# Nanobody mutations against a gamma-butyrobetaine hydroxylase-like domain

The target is a gamma-butyrobetaine hydroxylase-like N-terminal domain-containing protein.

Target sequence: MQTPTNINLNKVKTLLTITFDKIDYPLSAEYLRVYSPSAEVVGHGKGQEILQLNKKNVTILRIQPTGNYAVILFFSDNHDSGIYSWSHLHKLALNHDKLWHKYLQRLKDAGHTYPQL

Starting nanobody, numbered sequentially along the chain: QVQLQESGGGLVQAGGSLRLSCAASGSSLSKANVGWYRQAPGKQRELVAHSTRYGKTEYADSVKGRFTISRDNAKNTVYLQMNSLKPEDTAVYYCNALYYEDITTIKFYWGQGTQVTVSS

Here is the predicted structure of the unmutated complex.
């Protein structure tokens, strides 16, 4: 299990930077919100993922460790049911570009347009 | 700067006991969530036991009833008492401390590890 050495939320609470192996991975609040591990997002089985809409302006109000293995992120849209393990965060950090583009494609396939500029 | 140093590892026969210590400098462990992790050769590091700064403890299923995490605030030290040891407990054991004093930042510190070898 890869574990971080630092987690930092920027002042405006839009960006969570997590450090693995001395490498900083900036993860937006929106990215973390749309890939929350909660059942509300991932569903109850493979292929049951629920597309998250209208999360562009979501911020992270605070971060709270759970024991020594995970964090809960408290989002401005009142979502707080996701427990982000270190392995989940590491996966999100390493696969950011792939997962972000996958999310954008899911929006397009569902008839939504992600704002440009 | 927080530093963690494990001690108490070694060779022990199956069924025996061992007590690991993790001494901290640079900050009080009373402010931290602490944990013991282990890594066997060729395996991923796994969480074995943890203690929140408020005193709640949890254990991996494989060690429940055999291992106990505890703290000594006067010595700024956390312990792992390991009883009824099995060969599958053989690993390098790491101490970890996680500090969070505000709602925006978490800092992590790791010890360098201590070897535990359980012979049959």
């Amino acid at each position: 299990m890869q574990t971080p050495t630092n987690i930092n939320l920027n002042k405006v609470k839009t960006l969570l930077t997590i450090t693995f192996d001395k490498i900083d991975y900036p993860l937006s609040a929106e990215y973390l919100r749309v890939y929350s591990p909660s059942a509300e997002v991932v569903g109850h089985g493979k292929g049951q993922e629920i597309l998250q809409l209208n999360k562009k302006n979501v911020t992270i109000l605070r971060i709270q460790p759970t024991g020594n293995y995970a964090v809960i992120l408290f989002f401005s849209d009142n979502h707080d049911s996701g427990i982000y393990s270190w392995s989940h965060l590491h996966k999100l950090a390493l696969n950011h570009d792939k997962l972000w583009h996958k999310y954008l494609q899911r929006l397009k396939d569902a008839g939504h347009t992600y704002p440009q500029l | 700067q927080v530093q963690l140093q494990e001690s108490g590892g070694g060779l022990v026969q199956a069924g025996g006991s061992l007590r690991l210590s993790c001494a901290a400098s640079g900050s009080s462990l009373s402010k931290a969530n602490v944990g013991w992790y282990r890594q066997a050769p060729g395996k991923q590091r796994e969480l074995v036991a943890h203690s929140t700064r408020y005193g709640k403890t949890e254990y991996a299923d494989s060690v429940k009833g055999r291992f106990t995490i505890s703290r000594d605030n006067a010595k700024n030290t956390v312990y792992l008492q390991m009883n009824s040891l099995k060969p599958e407990d053989t690993a390098v054991y790491y101490c970890n401390a996680l500090y969070y004093e505000d709602i925006t930042t978490i800092k992590f510190y790791w010890g360098q590890g201590t070897q535990v070898t359980v012979s049959s």

All structures and binding effects described here come from computation, not from experiment.

## 1. E58I

E58I ranks lower than the starting sequence. E58, in the binder's CDR2, only grazes target Y69, and isoleucine finds no lasting contact in its place. Binder framework residue Y37 also loses a hydrogen bond to target N68. The mutation seems to give up a charged group without gaining a hydrophobic partner.

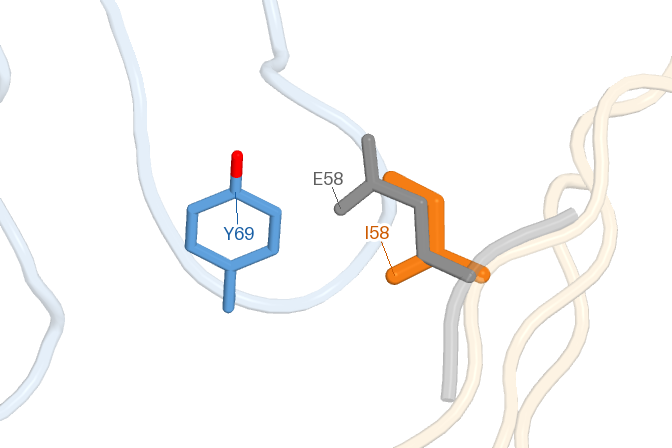
E58I beside target Y69, with the old side chain in gray, the new one in orange and target residues in blue. The close-ups each come from a single predicted structure, whose polar contacts are dashed; the text follows the consensus of the predictions, so the two can differ.

## 2. H50R/T52I

Predicted binding is much weaker with H50R/T52I. In the parent sequence, CDR2 residue H50 rests against target G67, N68 and Y69, while T52 just brushes G67. The mutant cannot be placed reliably on the target, so its contacts are unknown. A long, charged arginine may fit poorly here, but either mutation could be responsible.

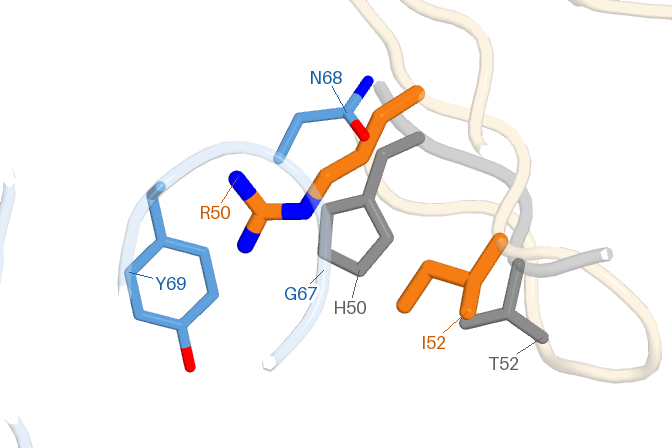
H50R/T52I with target G67, N68 and Y69.

## 3. I103Y

I103Y ranks higher and becomes the parent sequence. Both residues at this CDR3 position lie against target R62 and hydrogen-bond, backbone to backbone, with target I63. An aromatic ring can interact well with arginine, which may help, but the unchanged contacts do not explain the gain.

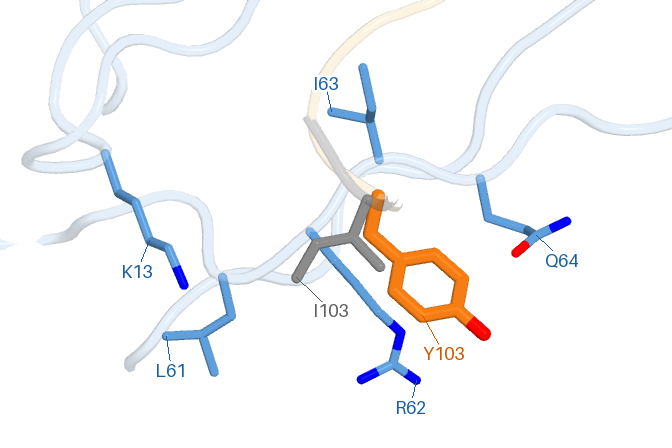
I103Y among target K13, L61, R62, I63 and Q64.

## 4. N96R

The calculation disfavors N96R. N96, at the base of CDR3, hydrogen-bonds to target N68. Arginine also bonds to N68, reaches its backbone and presses against it, but binder N33 and Y37 each lose a hydrogen bond to that same residue. The long side chain probably makes its contacts at its neighbors' expense.

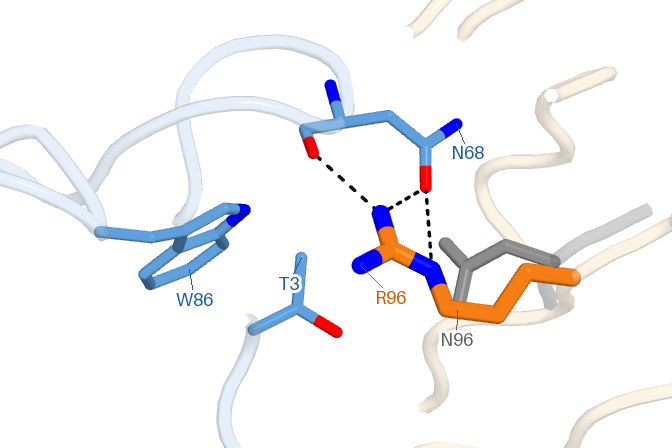
N96R with target T3, N68 and W86.

## 5. L98F

L98F is predicted to be very harmful. The CDR3 leucine sits against target P65 and W86, a natural hydrophobic match. Phenylalanine keeps P65 but trades W86 for N68. Binder Y100 gains contact with target I63, while binder N33 loses its hold on target G67 and N68. The rigid ring may be too large, shifting the binder away from that loop.

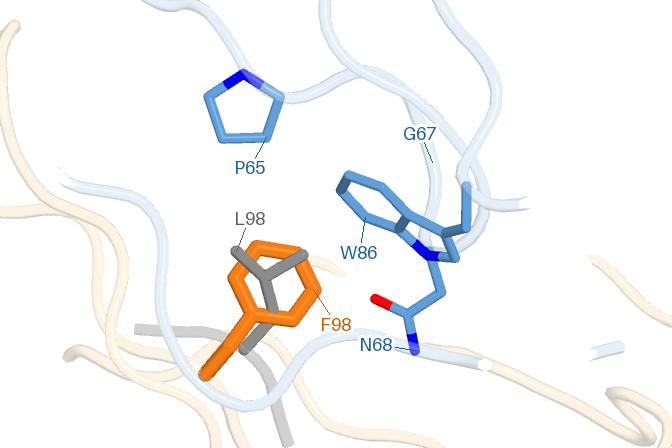
L98F with target P65, G67, N68 and W86.

## 6. N96Y/Y100R/I106F

The CDR3 mutant N96Y/Y100R/I106F ranks far lower. In the parent sequence, N96 bonds to target N68, Y100 bonds to target Q64 and covers P65, and I106 nestles against target I7, I63 and P65. No dependable model of the mutant complex emerges. Crowding by the new rings is plausible, though the three effects cannot be separated.

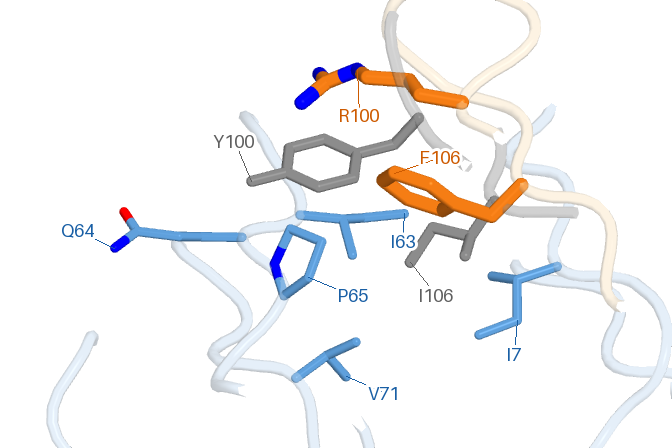
I106F and Y100R with target I7, I63, Q64, P65 and V71.

## 7. K107G

K107G weakens predicted binding. The CDR3 lysine hydrogen-bonds to target N6, whereas glycine only skims target T5 and N6. Its binder neighbors, I106 and F108, pair their backbones with the target's first strand, so glycine's flexibility may loosen that pairing as well as removing a bond.

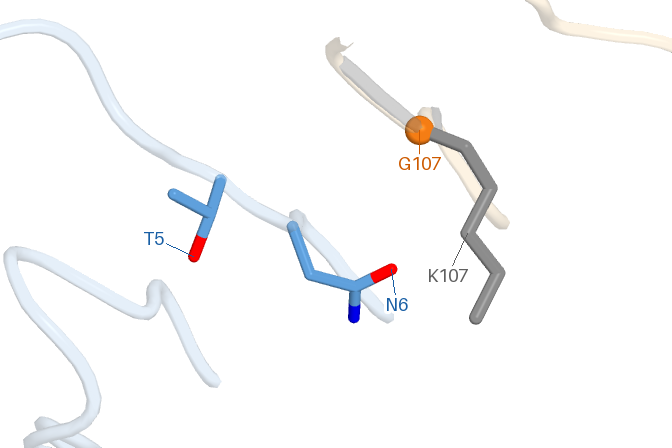
K107G beside target T5 and N6.

## 8. I106V/F108I

The calculation favors I106V/F108I, and both mutations join the parent sequence. The smaller residues keep the backbone bonds to target I7 and T5. V106 touches target I7 and P65 but gives up I63, and I108 touches target P4, T5 and W86 but gives up N6 and I7.

Elsewhere, binder L98 reaches target N68, K107 settles against target N6, and W110 bonds to the backbone of target P4. Valine and isoleucine both suit strands, and together they may let CDR3 seat more closely.

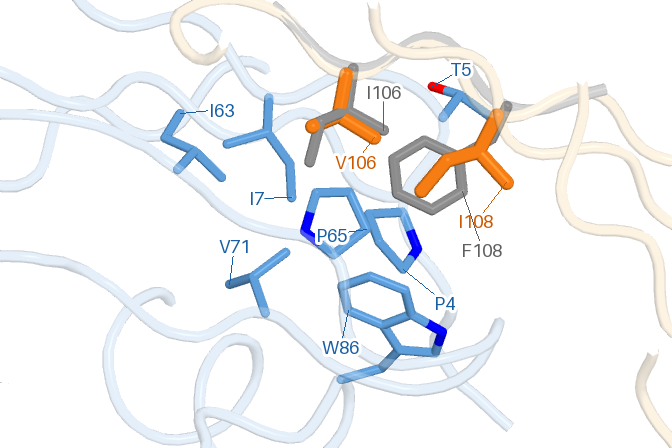
F108I and I106V with target P4, T5, I7, I63, P65, V71 and W86.

## 9. T105I

T105I ranks lower. The CDR3 threonine hydrogen-bonds to target N8, while isoleucine, with no hydroxyl, makes only glancing contact with target N6, I7 and N8. Binder Y100 loses its bond to target Q64, and binder V106 loses side-chain contact with target I7 and P65. A larger nonpolar group facing asparagine may unsettle this stretch.

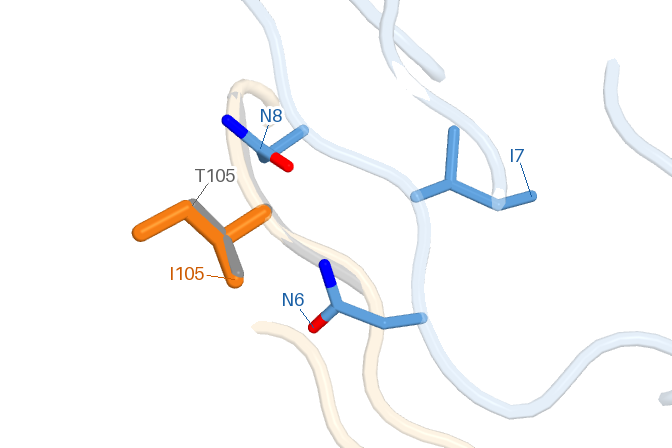
T105I beside target N6, I7 and N8.

## 10. T52R

T52R is predicted to be harmful. Like threonine, arginine at this CDR2 position hardly meets target G67, so the added charge finds no partner on the target. Binder Q44 and K107 stop resting against target M1 and N6, respectively. The local contacts do not explain the decline.

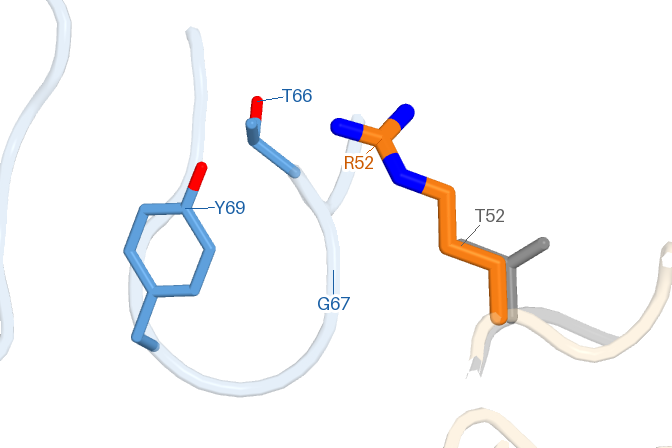
T52R near target T66, G67 and Y69.

## 11. T105F

Predicted binding is weaker with T105F. The ring lies against target N8 but cannot replace threonine's hydrogen bond. Binder Y100 and K107 lose their bonds to target Q64 and N6, and binder V106 leaves target P65. As with isoleucine, a bulky hydrophobic residue here appears to disturb the surrounding CDR3 contacts.

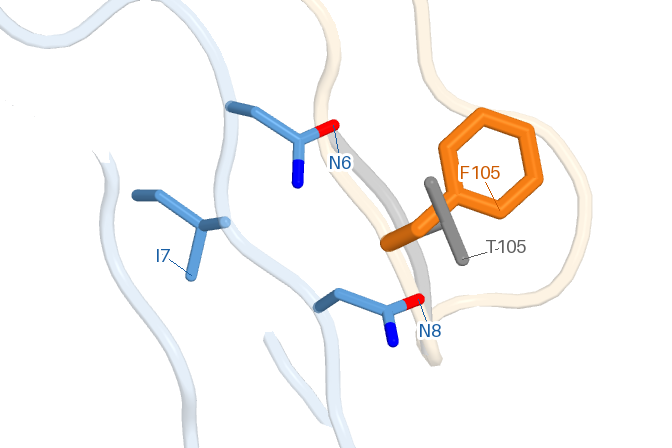
T105F beside target N6, I7 and N8.

## 12. H50R/L98K

H50R/L98K is strongly disfavored by the calculation. H50 normally lies along target G67, N68 and Y69, and L98 against target P65, N68 and W86. Both become long, positive side chains, and the mutant's placement on the target is uncertain. Burying charge against these uncharged surfaces is probably costly, although H50R is again not tested alone.

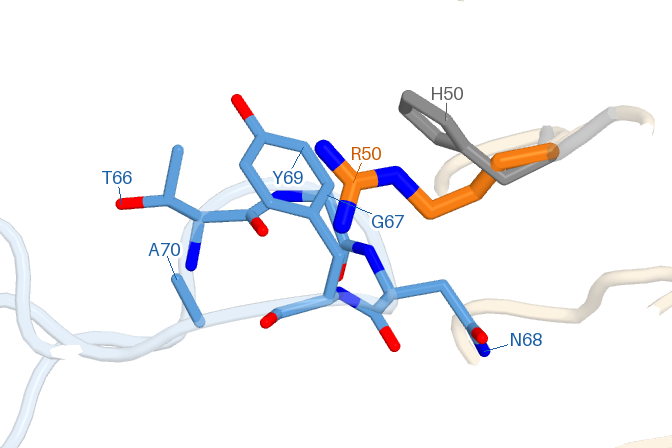
H50R, with the mutant overlaid on the parent sequence's pose, near target T66, G67, N68, Y69 and A70.

## 13. L98T/Y100R/Y103L

L98T/Y100R/Y103L ranks much lower. T98 keeps target P65 but no longer reaches N68 or W86. R100 stays on P65 and swaps the bond to target Q64 for one to the backbone of I63, while bringing its positive charge close to target R62. L103 preserves tyrosine's contacts. Among other shifts, binder Y37 and T105 lose bonds to target W86 and N8. Charge repulsion and poorer hydrophobic cover are both plausible causes.

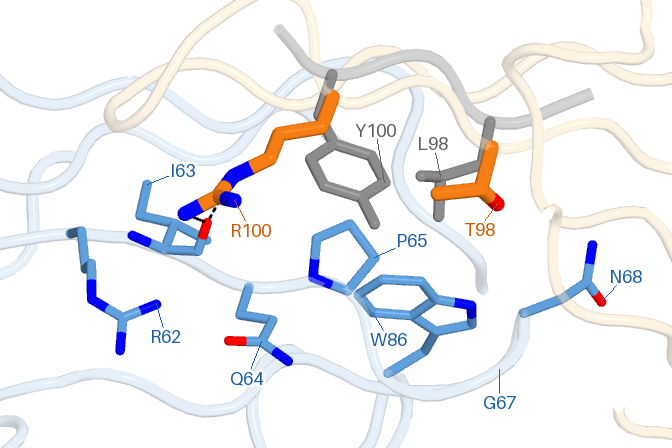
Y100R and L98T with target R62, I63, Q64, P65, G67, N68 and W86.

## 14. N96L/I108N

N96L/I108N greatly weakens predicted binding. L96 touches target N68 but can hydrogen-bond to it only through the backbone. N108 keeps the pairing with target T5 and bonds to the backbone of P4, yet loses isoleucine's close fit against P4, T5 and W86. Binder Y37 and Y100 also lose bonds to target W86 and Q64. The pair seems to reverse the chemistry these sites prefer, polar at 96 and hydrophobic at 108.

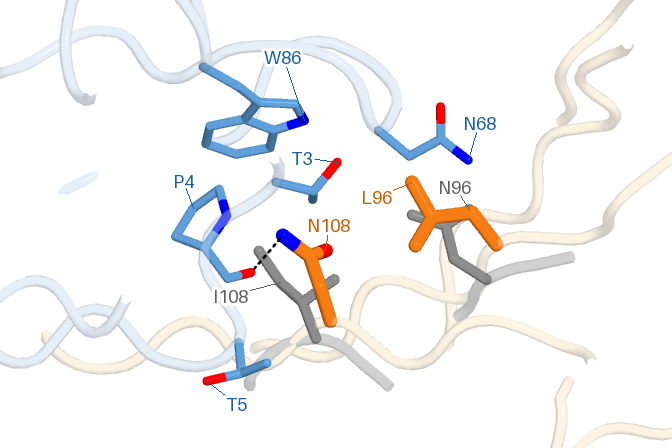
I108N and N96L with target T3, P4, T5, N68 and W86.

## 15. Y100F/V106I/I108F

The calculation disfavors Y100F/V106I/I108F, which restores the starting residues at 106 and 108. F100 still covers target P65 but lacks the hydroxyl that bonded to Q64. I106 adds contact with target I63 and V71, and F108 with target N6 and I7, while binder Y37 loses its bond to target W86. The result agrees with mutant 8 that touching more residues need not mean a better fit, though Y100F may contribute.

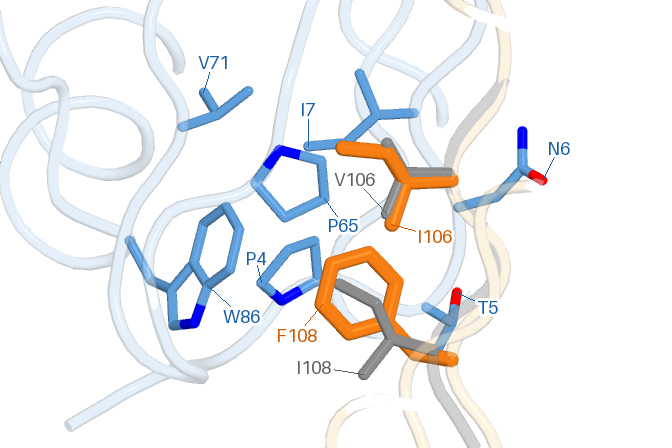
V106I and I108F with target P4, T5, N6, I7, P65, V71 and W86.

## 16. N96D/Y100A/Y103T

N96D/Y100A/Y103T is predicted to be helpful, and all three mutations enter the parent sequence. D96 keeps a hydrogen bond to target N68 and now also sits snugly against it. A100 retains target P65 without the bond to Q64, and T103 keeps the contacts with target R62 and I63.

Binder T105 loses its bond to target N8, and V106 its contact with target P65. Neither these interactions nor the two tyrosine rings appear essential, but this mutant alone cannot show which mutation brings the gain.

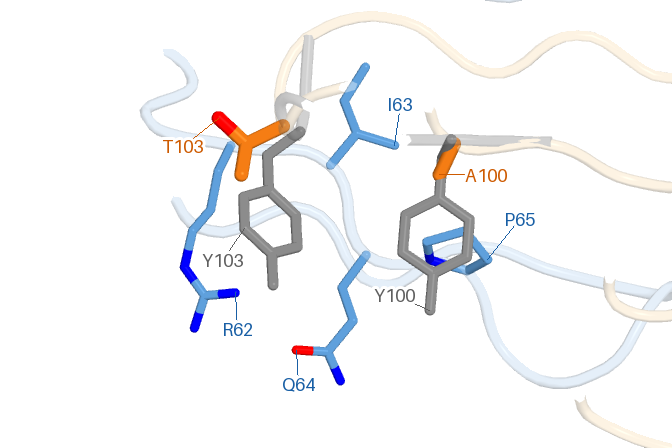
Y103T and Y100A with target R62, I63, Q64 and P65.

## 17. H50I/S51A

H50I/S51A is predicted to be harmless, ranking about level with the parent sequence, which is retained. In CDR2, I50 keeps target G67 and Y69 but lets go of N68. S51 only brushed N68, and alanine makes no persistent contact. Binder T105 regains its bond to target N8. An uncharged side chain of moderate size seems able to stand in for histidine.

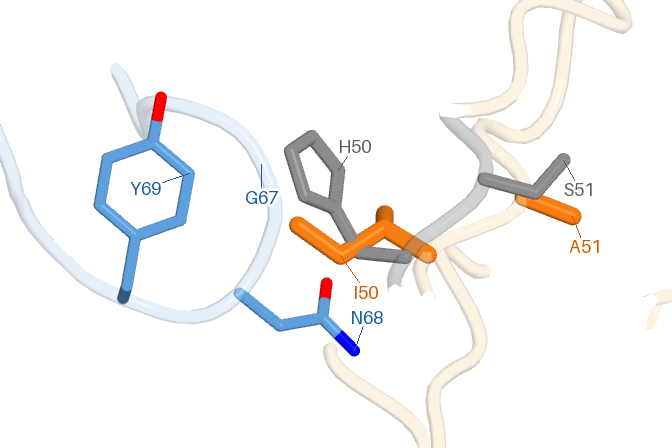
H50I/S51A with target G67, N68 and Y69.

## 18. G35F/K107Q

Predicted binding is far weaker for G35F/K107Q. G35, in CDR1, scarcely touches target N68, whereas phenylalanine presses against G67 and N68. Position 107 makes only slight contact with target T5 and N6 as either lysine or glutamine. Binder I108 gains target T3, but binder N33 loses its hold on G67 and N68, as it did with L98F. The ring may wedge CDR1 away from this loop, although K107Q could share the cost.

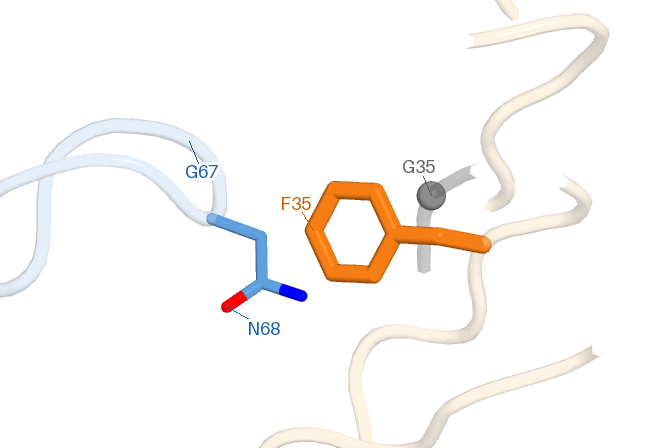
G35F beside target G67 and N68.

## 19. D96N

D96N ranks lower, so aspartate stays. Asparagine still hydrogen-bonds to target N68 but loses the closer fit against it, and the return of binder T105's bond to target N8 does not compensate. This reversal isolates a predicted benefit of D96. Its carboxylate may accept a stronger hydrogen bond from the N68 amide while adding no bulk.

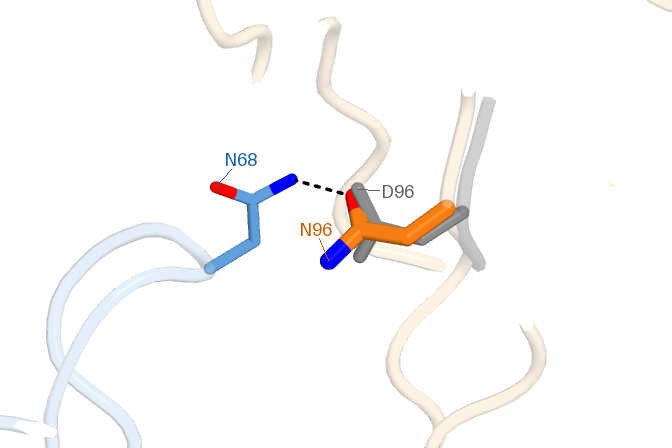
D96N beside target N68.

## The final design and what the target prefers

The best design is mutant 16, which differs from the start by N96D/Y100A/I103T/I106V/F108I. It ranks far above the starting sequence, and its interface is modelled with confidence.

Final sequence: QVQLQESGGGLVQAGGSLRLSCAASGSSLSKANVGWYRQAPGKQRELVAHSTRYGKTEYADSVKGRFTISRDNAKNTVYLQMNSLKPEDTAVYYCDALYAEDTTTVKIYWGQGTQVTVSS

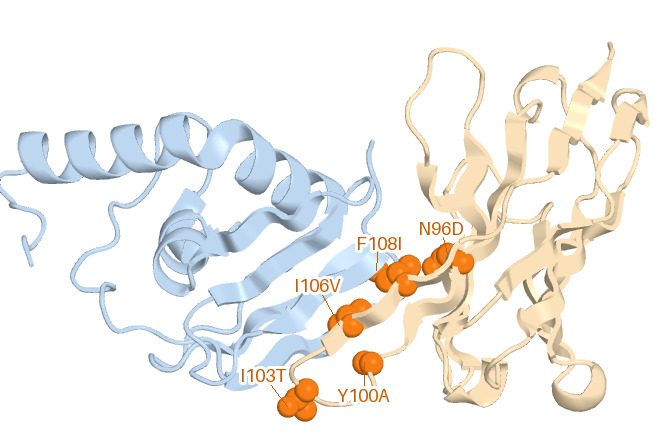
The final complex, with the target in pale blue, the binder in pale orange and side chains that differ from the start as orange spheres.

The predictions favor a CDR3 that pairs its backbone with the target's strands: binder 104, 106 and 108 with target L9, I7 and T5, and binder 103 with target I63. Medium-sized aliphatic side chains suit the hydrophobic surface there, with valine at 106, isoleucine at 108 and leucine at 98, the last two meeting target W86. Binder 100 and 103 can be small, and threonine at 105 and lysine at 107 are worth keeping.

Around target G67, N68 and Y69, the calculation prefers a short hydrogen-bond acceptor at binder 96, with aspartate best among those tried. It also favors leaving room for binder N33 and Y37 to bond to this loop, and accepts histidine or isoleucine at 50. Framework residues L47, Q44 and W110 complete the interface at target Y69, M1 and T3.

The predictions argue against bulk near target N68 at binder 35, 96 or 98, large hydrophobic residues at 105, glycine at 107, arginine at 52 and isoleucine at 58. Positive charge at 50, 98 or 100 and a polar residue at 108 also look unfavorable, although that evidence comes only from combined mutations.